# Editing a minibinder against ribosomal protein bS6

The target is small ribosomal subunit protein bS6 from Aquifex aeolicus.

Target sequence: MRHYKTLRYYETVFAVKPTLSEEEMKKKFEQVKEFIKQKGGEILYEEDWGMRQLAYPIQKFNNARYFLVQFKTENPQLPNELDFQLKIDEDVIRWLNFQIKESEVKKNAQ

Starting minibinder sequence: QNPRYTVLIRFREDGERETRVRVVDDEESAEWLASIAYIRGSVKASGREDVRVEIYKDRTPAEVLQ

Modelled complex:
């Protein structure tokens, strides 16, 4: 479905509870990226920040694995759809989505 | 009535000073953003150095950046 041709850029950081195995962590990250793609997003950059100690407990966890993804989309509802998807995911304990400028997108650091 | 937090994230990247501005609706989110900025600065691939974060309550980006 076509609406606007307005292209917007976003950055999402999310924290995953520490009880997932390395394989489950990678699968979780791929699932989030696939969700973005299925909703009309294009992944531009990604990082896995590894396990990090939290400044305060979230859901009684003291650690979490952090992932960053930057994407662009013409779908103005994608950030809201992603917020909801992350909210209902039992493995995701914290997240934030931001609209960013194109100039803020990181290019191929890996 | 609707508190806002403006978060300034300043760092050096590729030899240049950079500033990123984010707005959130609650203090917990502002604090999490600050923690994220410092974590990102500790990741080798990020290329970010000298990270500093400032959080302003009830200030707009325009007010903070002037």
């Amino acid at each position: 479905m076509r609406h606007y041709k307005t292209l917007r850029y976003y950055e999402t950081v999310f924290a995953v509870k520490p009880t997932l195995s390395e394989e489950e962590m990678k699968k979780k990250f791929e699932q989030v990226k696939e969700f973005i793609k299925q909703k009309g997003g294009e992944i531009l950059y990604e990082e896995d920040w590894g396990m990090r100690q939290l400044a305060y407990p979230i859901q009684k966890f003291n650690n979490a694995r952090y992932f960053l993804v930057q994407f662009k989309t013409e779908n103005p509802q994608l950030p809201n759809e992603l917020d909801f998807q992350l909210k209902i995911d039992e493995d995701v304990i914290r997240w934030l989505n931001f609209q960013i400028k194109e100039s803020e997108v990181k290019k191929n650091a890996q | 009535q609707n508190p806002r937090y403006t978060v300034l994230i300043r760092f050096r990247e590729d030899g240049e000073r950079e500033t990123r501005v984010r707005v959130v609706d609650d203090e917990e989110s502002a604090e999490w953003l600050a923690s994220i900025a410092y974590i990102r600065g500790s990741v080798k691939a990020s290329g970010r150095e000298d990270v500093r974060v400032e959080i302003y309550k009830d200030r707009t980006p325009a007010e903070v950046l002037q």

Every structure and every effect on binding described here is predicted by computation, not measured.

## Variant 1: W32L, I39E and S42M

Editing the binder's helix with W32L, I39E and S42M makes predicted binding far weaker than in the starting design. The binder's W32 lies against target V13, Y66, R94, W95 and L96 and hydrogen-bonds to Y66. Of these partners, the smaller leucine keeps only R94 and L96, though its backbone bonds to target Y56. Binder E39 gains a salt bridge with target R52 but leaves Y66, and M42 gives up serine's hydrogen bond to R52.

Losing the large ring is a plausible cause, but the three edits cannot be separated. The starting design remains the current lead.

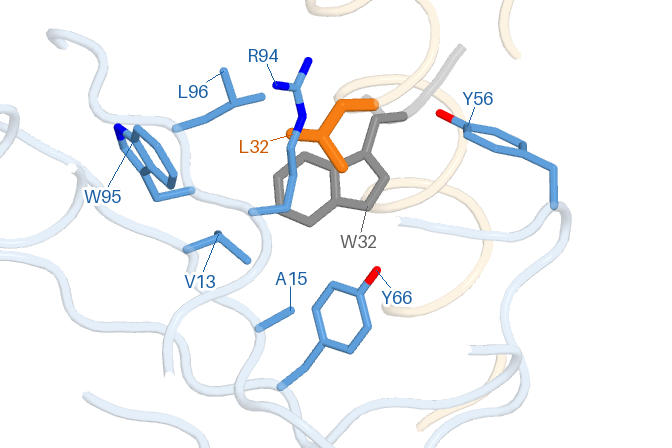
W32L is shown with the old side chain in gray, the new one in orange, and target residues including V13, Y66, R94 and L96 in blue. Each close-up shows one of several predicted models, with close polar atoms joined by dashes; the text follows the consensus of the predictions, so the two can differ.

## Variant 2: S29D

With S29D, near the start of the helix, predicted binding is stronger. Serine's hydrogen bond to target R94 becomes a salt bridge, and the aspartate also touches target L96. A negative charge beside the positive arginine probably explains the gain, although a salt bridge also appears between binder R40 and target E47. This variant becomes the current lead.

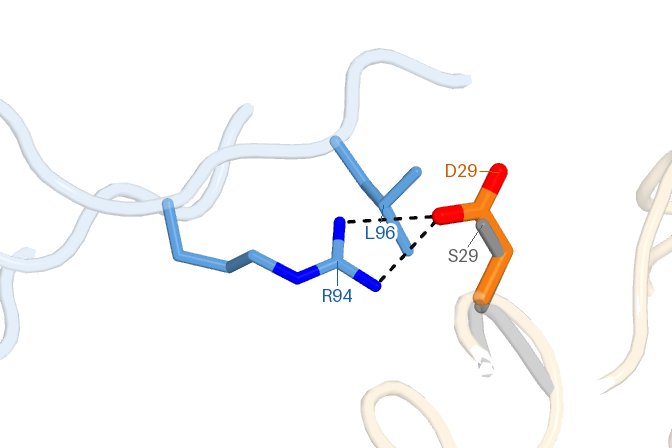
S29D is shown beside target R94 and L96.

## Variant 3: I39L

The helix edit I39L leaves predicted binding about the same. Leucine meets target W49, R52 and Y66, just as isoleucine does. These side chains are equal in size and differ in branching, a distinction this surface seems to ignore. The edit is not kept.

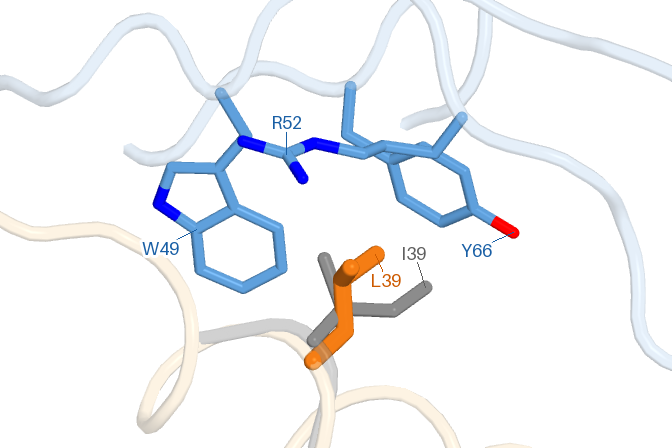
I39L is shown with target W49, R52 and Y66.

## Variant 4: W32F

Predicted binding is essentially unchanged by W32F. Phenylalanine still rests against target Y66, R94, W95 and L96, but it loses V13 and has no ring NH to donate a hydrogen bond to Y66. Covering this patch with an aromatic ring appears to matter more than that particular bond. The current lead keeps W32.

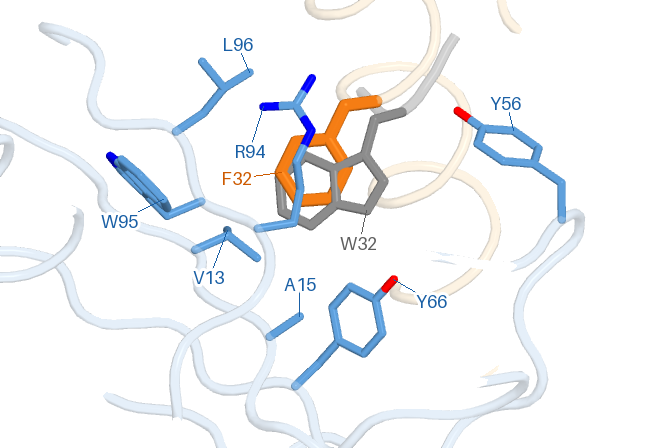
W32F is shown among target residues including V13, Y66, R94, W95 and L96.

## Variant 5: W32Y, L33A and I36W

Together, W32Y, L33A and I36W make no appreciable difference to predicted binding. The contacts shift considerably, however. Binder Y32 touches only target I58 and R94, and A33 scarcely reaches target F98, which L33 contacts. Meanwhile W36, a helical turn along from position 32, keeps isoleucine's target partners V13, W49 and Y66 and adds R94, W95, L96 and a hydrogen bond to Y66.

The new tryptophan thus occupies the old one's patch, and gains and losses may cancel. None of these edits enters the current lead here.

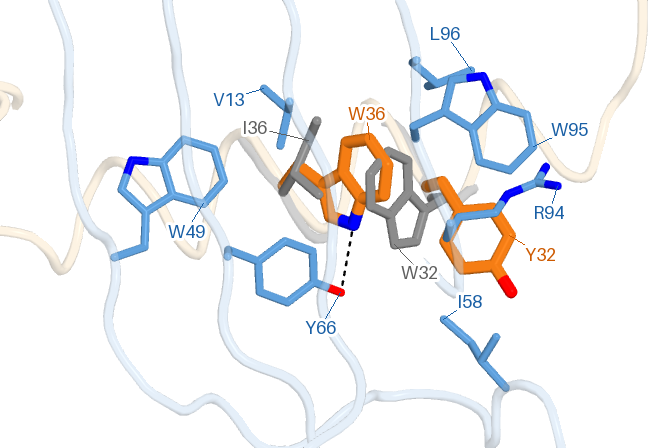
I36W and W32Y are shown with target V13, W49, I58, Y66, R94, W95 and L96.

## Variant 6: D29V

D29V gives weaker predicted binding. Valine preserves the contact with target L96 but can form neither a salt bridge nor a side-chain hydrogen bond with R94. The binder's neighboring E28 pairs with that arginine instead, apparently without making up the loss. This suggests that R94 is best served by a polar partner at binder position 29, and D29 stays.

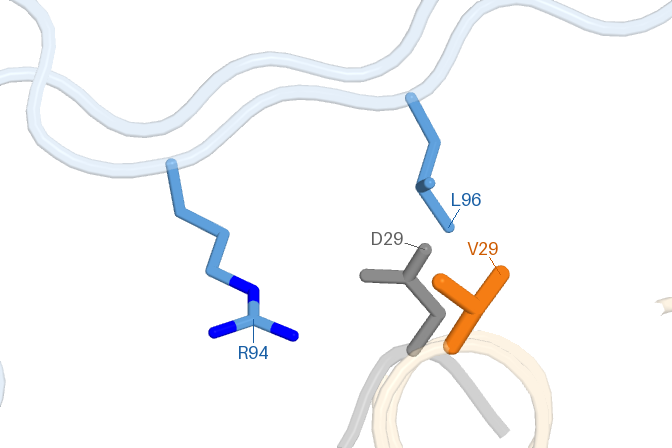
D29V is shown next to target R94 and L96.

## Variant 7: E28Y

After E28Y, at the start of the helix, predicted binding is much as before. In the current lead, this residue hydrogen-bonds to target R94 through its own backbone, and tyrosine does the same. A backbone contact can survive a large change of side chain, which probably explains the tolerance. E28 is retained.

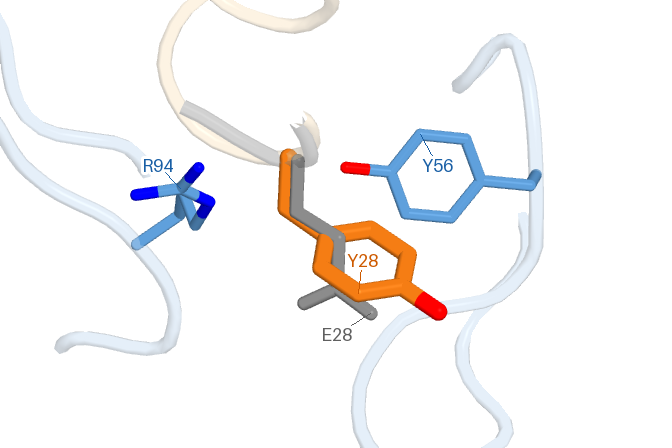
E28Y is shown near target Y56 and R94.

## Variant 8: S42E

At the far end of the helix, S42E has little effect on predicted binding. A salt bridge to target R52 replaces serine's hydrogen bond, while binder R40 loses its salt bridge with target E47. The new pairing may simply offset the lost one. The edit is set aside.

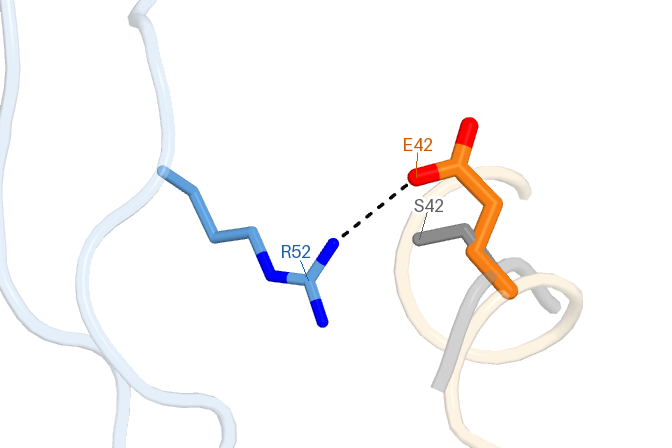
S42E is shown beside target R52.

## Variant 9: R22H

Predicted binding becomes weaker with R22H, in the binder's second strand. Arginine lies against target F98 and forms salt bridges with target E11 and E104. Histidine, shorter and mostly uncharged at neutral pH, keeps only F98. The lost charge pairing is the likely cause, though some nonpolar contacts also shift at binder V24 and W32. The current lead keeps R22.

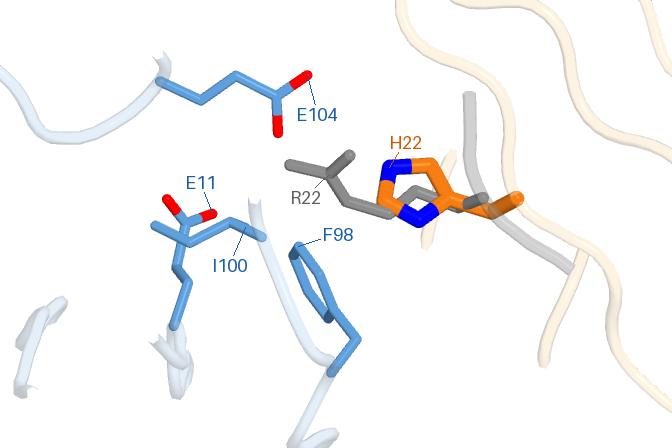
R22H is shown with target E11, F98, I100 and E104.

## Variant 10: S42D

S42D leaves predicted binding level with the current lead. Like glutamate, aspartate turns the hydrogen bond with target R52 into a salt bridge, and again the bridge from binder R40 to target E47 disappears. Neither length of acid offers a net gain, so a new salt bridge should be judged alongside what changes around it. S42 stays.

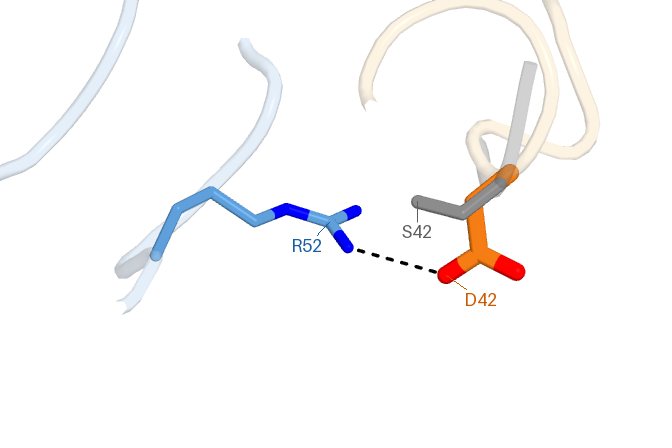
S42D is shown next to target R52.

## Variant 11: E13D, W32D and I36W

Combining E13D in the first strand with W32D and I36W in the helix makes predicted binding slightly stronger. Binder D13 preserves the salt bridge with target K106. As in variant 5, W36 takes over the patch that W32 leaves, spanning target V13, W49, Y66, R94, W95 and L96 and hydrogen-bonding to Y66. Binder D32 now forms a salt bridge with target R94 and a hydrogen bond with Y56.

Moving the ring may free position 32 for useful polar contacts, but no single edit can take the credit. All three pass into the current lead.

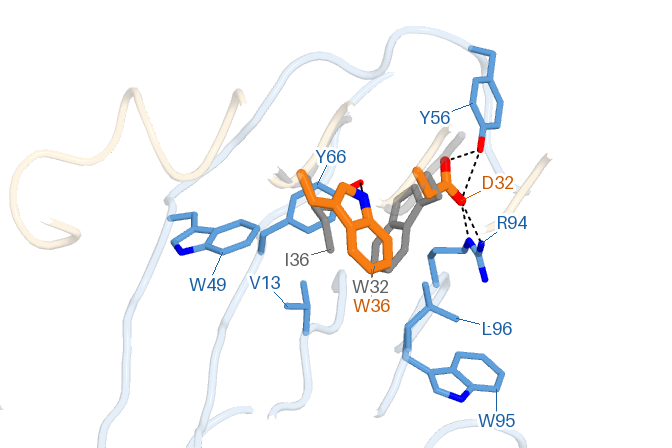
I36W and W32D are shown with target V13, W49, Y56, Y66, R94, W95 and L96.

## Variant 12: D32F

With D32F, predicted binding is weaker than in the current lead. Phenylalanine touches target Y56, I58 and R94 but gives up aspartate's hydrogen bond to Y56 and salt bridge with R94. Binder W36 now fills the patch that F32 occupies in variant 4, so the added ring may be left in a less favorable spot. D32 is retained.

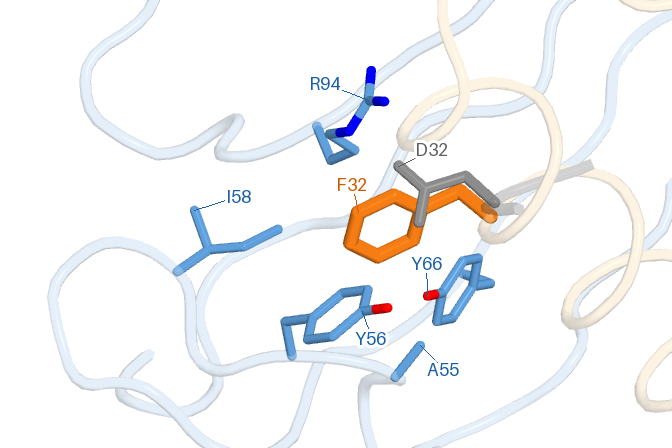
D32F is shown among target A55, Y56, I58, Y66 and R94.

## Variant 13: W36V

Shrinking the helix's tryptophan with W36V leads to weaker predicted binding. Valine reaches target V13, W49 and L96, but no longer Y66, R94 or W95. The salt bridges from binder D13 to target K106 and from binder R22 to target E11 also vanish. This single edit supports the idea that W36 anchors the interface by covering more surface than a small branched side chain can. W36 stays.

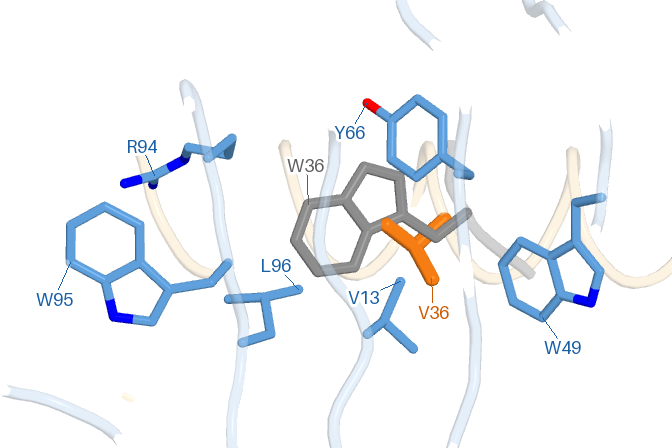
W36V is shown with target V13, W49, Y66, R94, W95 and L96.

## Variant 14: D32L

Predicted binding holds steady with D32L. Leucine loses the polar bonds to target Y56 and R94 and instead settles against R94 and L96. A charge is therefore not required at binder position 32, and the lost salt bridge cannot by itself explain D32F. Leucine may compensate by fitting against target L96, which phenylalanine does not reach in variant 12. The current lead is unchanged.

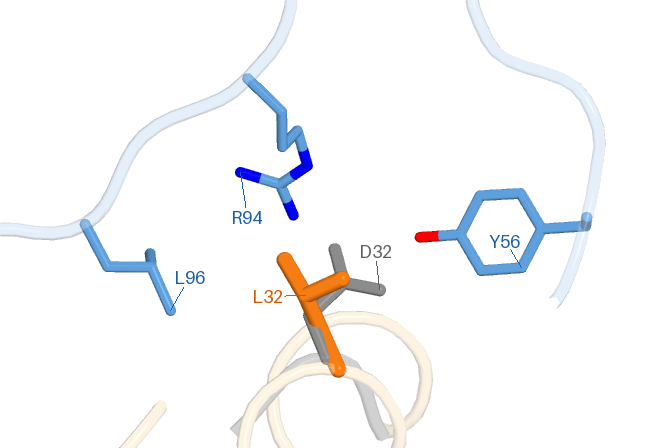
D32L is shown beside target Y56, R94 and L96.

## Variant 15: D29S

Restoring the original serine with D29S leaves predicted binding about where it is. The salt bridge with target R94 reverts to a hydrogen bond, and the contact with target L96 remains. The contrast with variant 2 may arise because binder D32 now also pairs with R94, making the charge at position 29 less important. An edit's value can depend on its neighbors. The current lead keeps D29.

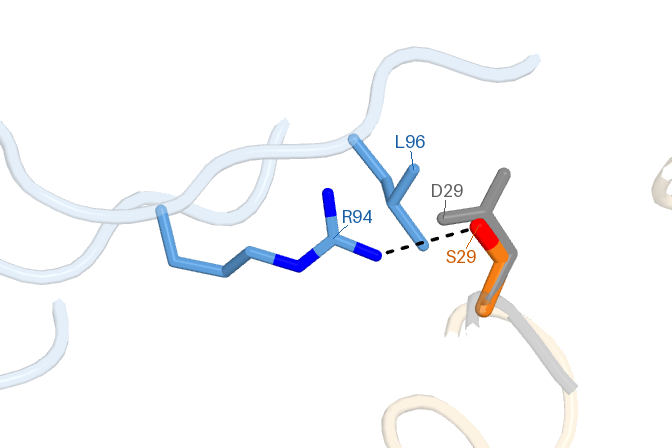
D29S is shown with target R94 and L96.

## Variant 16: R20Y

R20Y, in the second strand, results in weaker predicted binding. Tyrosine still touches target E104 but cannot reproduce arginine's salt bridge with it, and no other contact changes. Together with R22H, this suggests that the strand needs positive charge where it faces the target's glutamates. R20 is retained.

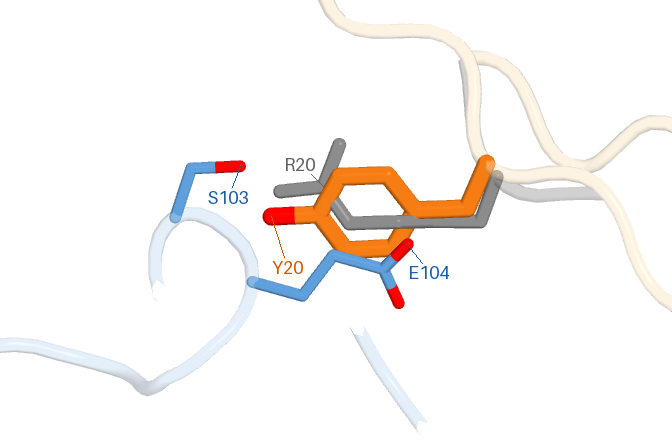
R20Y is shown near target S103 and E104.

## Variant 17: I39Y

Predicted binding is slightly stronger with I39Y. In the current lead, isoleucine contacts target W49 and R52. Tyrosine keeps these, extends to target Y66 and hydrogen-bonds to the backbone of target Q53. A ring tipped with a hydroxyl offers reach and polarity that neither isoleucine nor leucine has, which plausibly accounts for the small gain. I39Y joins the current lead.

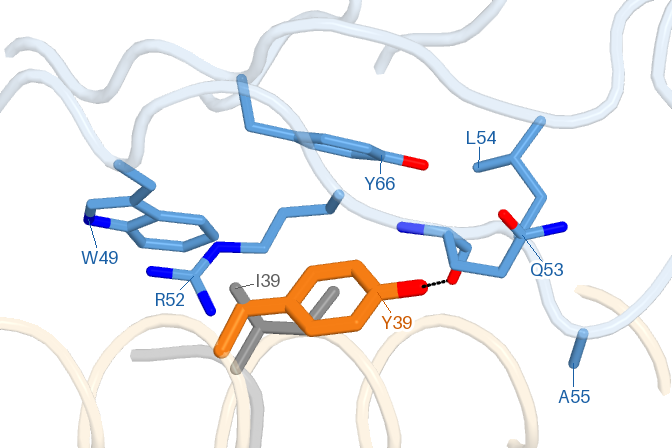
I39Y is shown among target residues including W49, R52, Q53 and Y66.

## Variant 18: D32F, W36A and Y39T

The helix edits D32F, W36A and Y39T together make predicted binding far weaker. Binder A36 touches only target W49 and Y66. F32 moves into the vacated patch, against target V13, A15, Y66, R94, W95 and L96, giving up aspartate's polar bonds. Binder T39 hydrogen-bonds to target R52 but loses Y66 and the Q53 backbone.

A ring at position 32 apparently cannot offset these combined losses, although their separate shares are unknown. The edits are discarded.

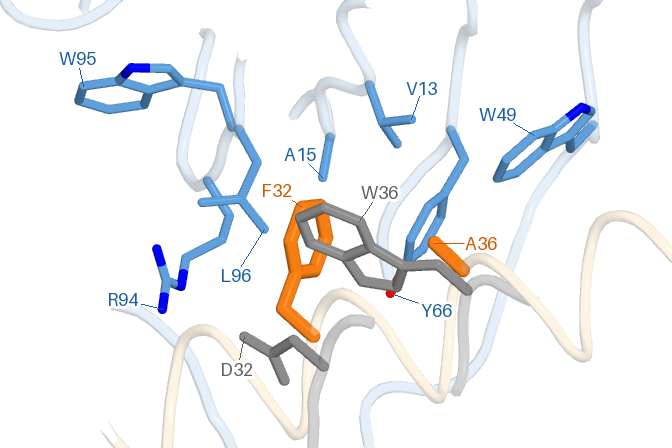
W36A and D32F are shown with target V13, A15, W49, Y66, R94, W95 and L96.

## Variant 19: D32F

Applied alone to the current lead, which now carries Y39, D32F again gives weaker predicted binding. As in variant 12, the ring lies against target Y56, I58 and R94, and aspartate's hydrogen bond and salt bridge are lost. The repeat supports the inference that phenylalanine suits this position poorly while binder W36 holds the main patch. D32 stays.

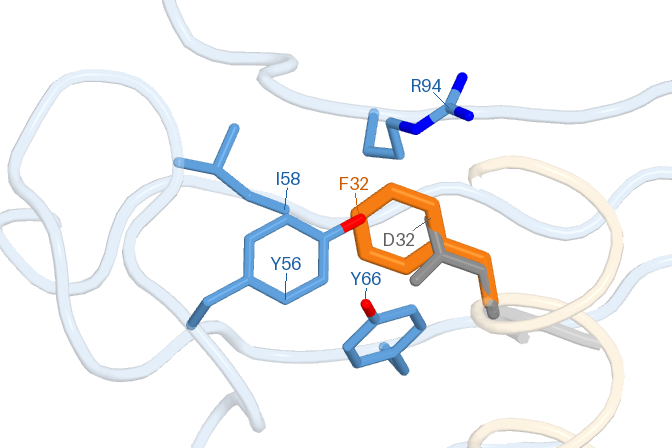
D32F is shown beside target Y56, I58, Y66 and R94.

## The final design

The best design is variant 17, which carries E13D, S29D, W32D, I36W and I39Y. Its predicted binding is far stronger than that of the starting design, and its interface is modelled with confidence.

Final sequence: QNPRYTVLIRFRDDGERETRVRVVDDEEDAEDLASWAYYRGSVKASGREDVRVEIYKDRTPAEVLQ

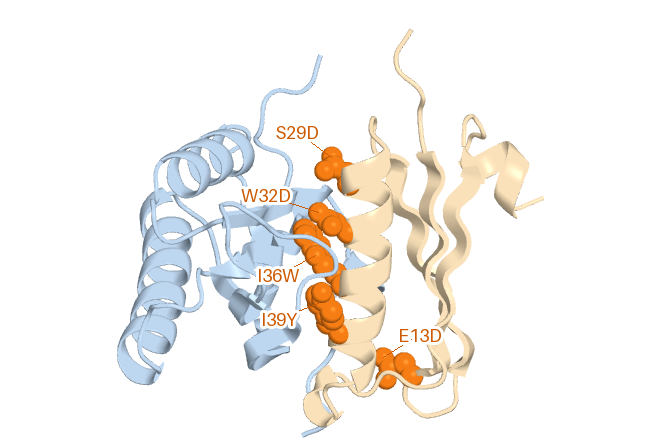
The whole final complex is shown with the target in pale blue, the binder in pale orange, and the side chains that differ from the start as orange spheres.

## What this target wants from a binder

The predictions favor a large aromatic side chain on the target patch around V13, Y66, W95 and L96. Binder position 32 or 36 can supply it, and tryptophan at 36 also reaches target W49. Tyrosine at binder position 39 adds a little, lying against target W49, R52 and Y66 and bonding to the Q53 backbone.

Around this center, the predictions favor complementary charges. Binder arginines 20 and 22 pair with target E104, and R22 also with target E11. Aspartates at binder positions 29 and 32 face target R94, and with both present, either serine at 29 or leucine at 32 is tolerated. Binder position 28 accepts tyrosine and position 42 accepts either acid, without predicted gain. The binder's acid at 13 pairs with target K106, its V24 and L33 cover target F98, and its R40 pairs with target E11 and E47, but no variant isolates their contributions.

The changes to avoid, according to these predictions, are removing the positive charge at binder position 20 or 22, placing valine at 29, shrinking the aromatic anchor to a small aliphatic side chain, and adding phenylalanine at 32 when tryptophan already occupies 36.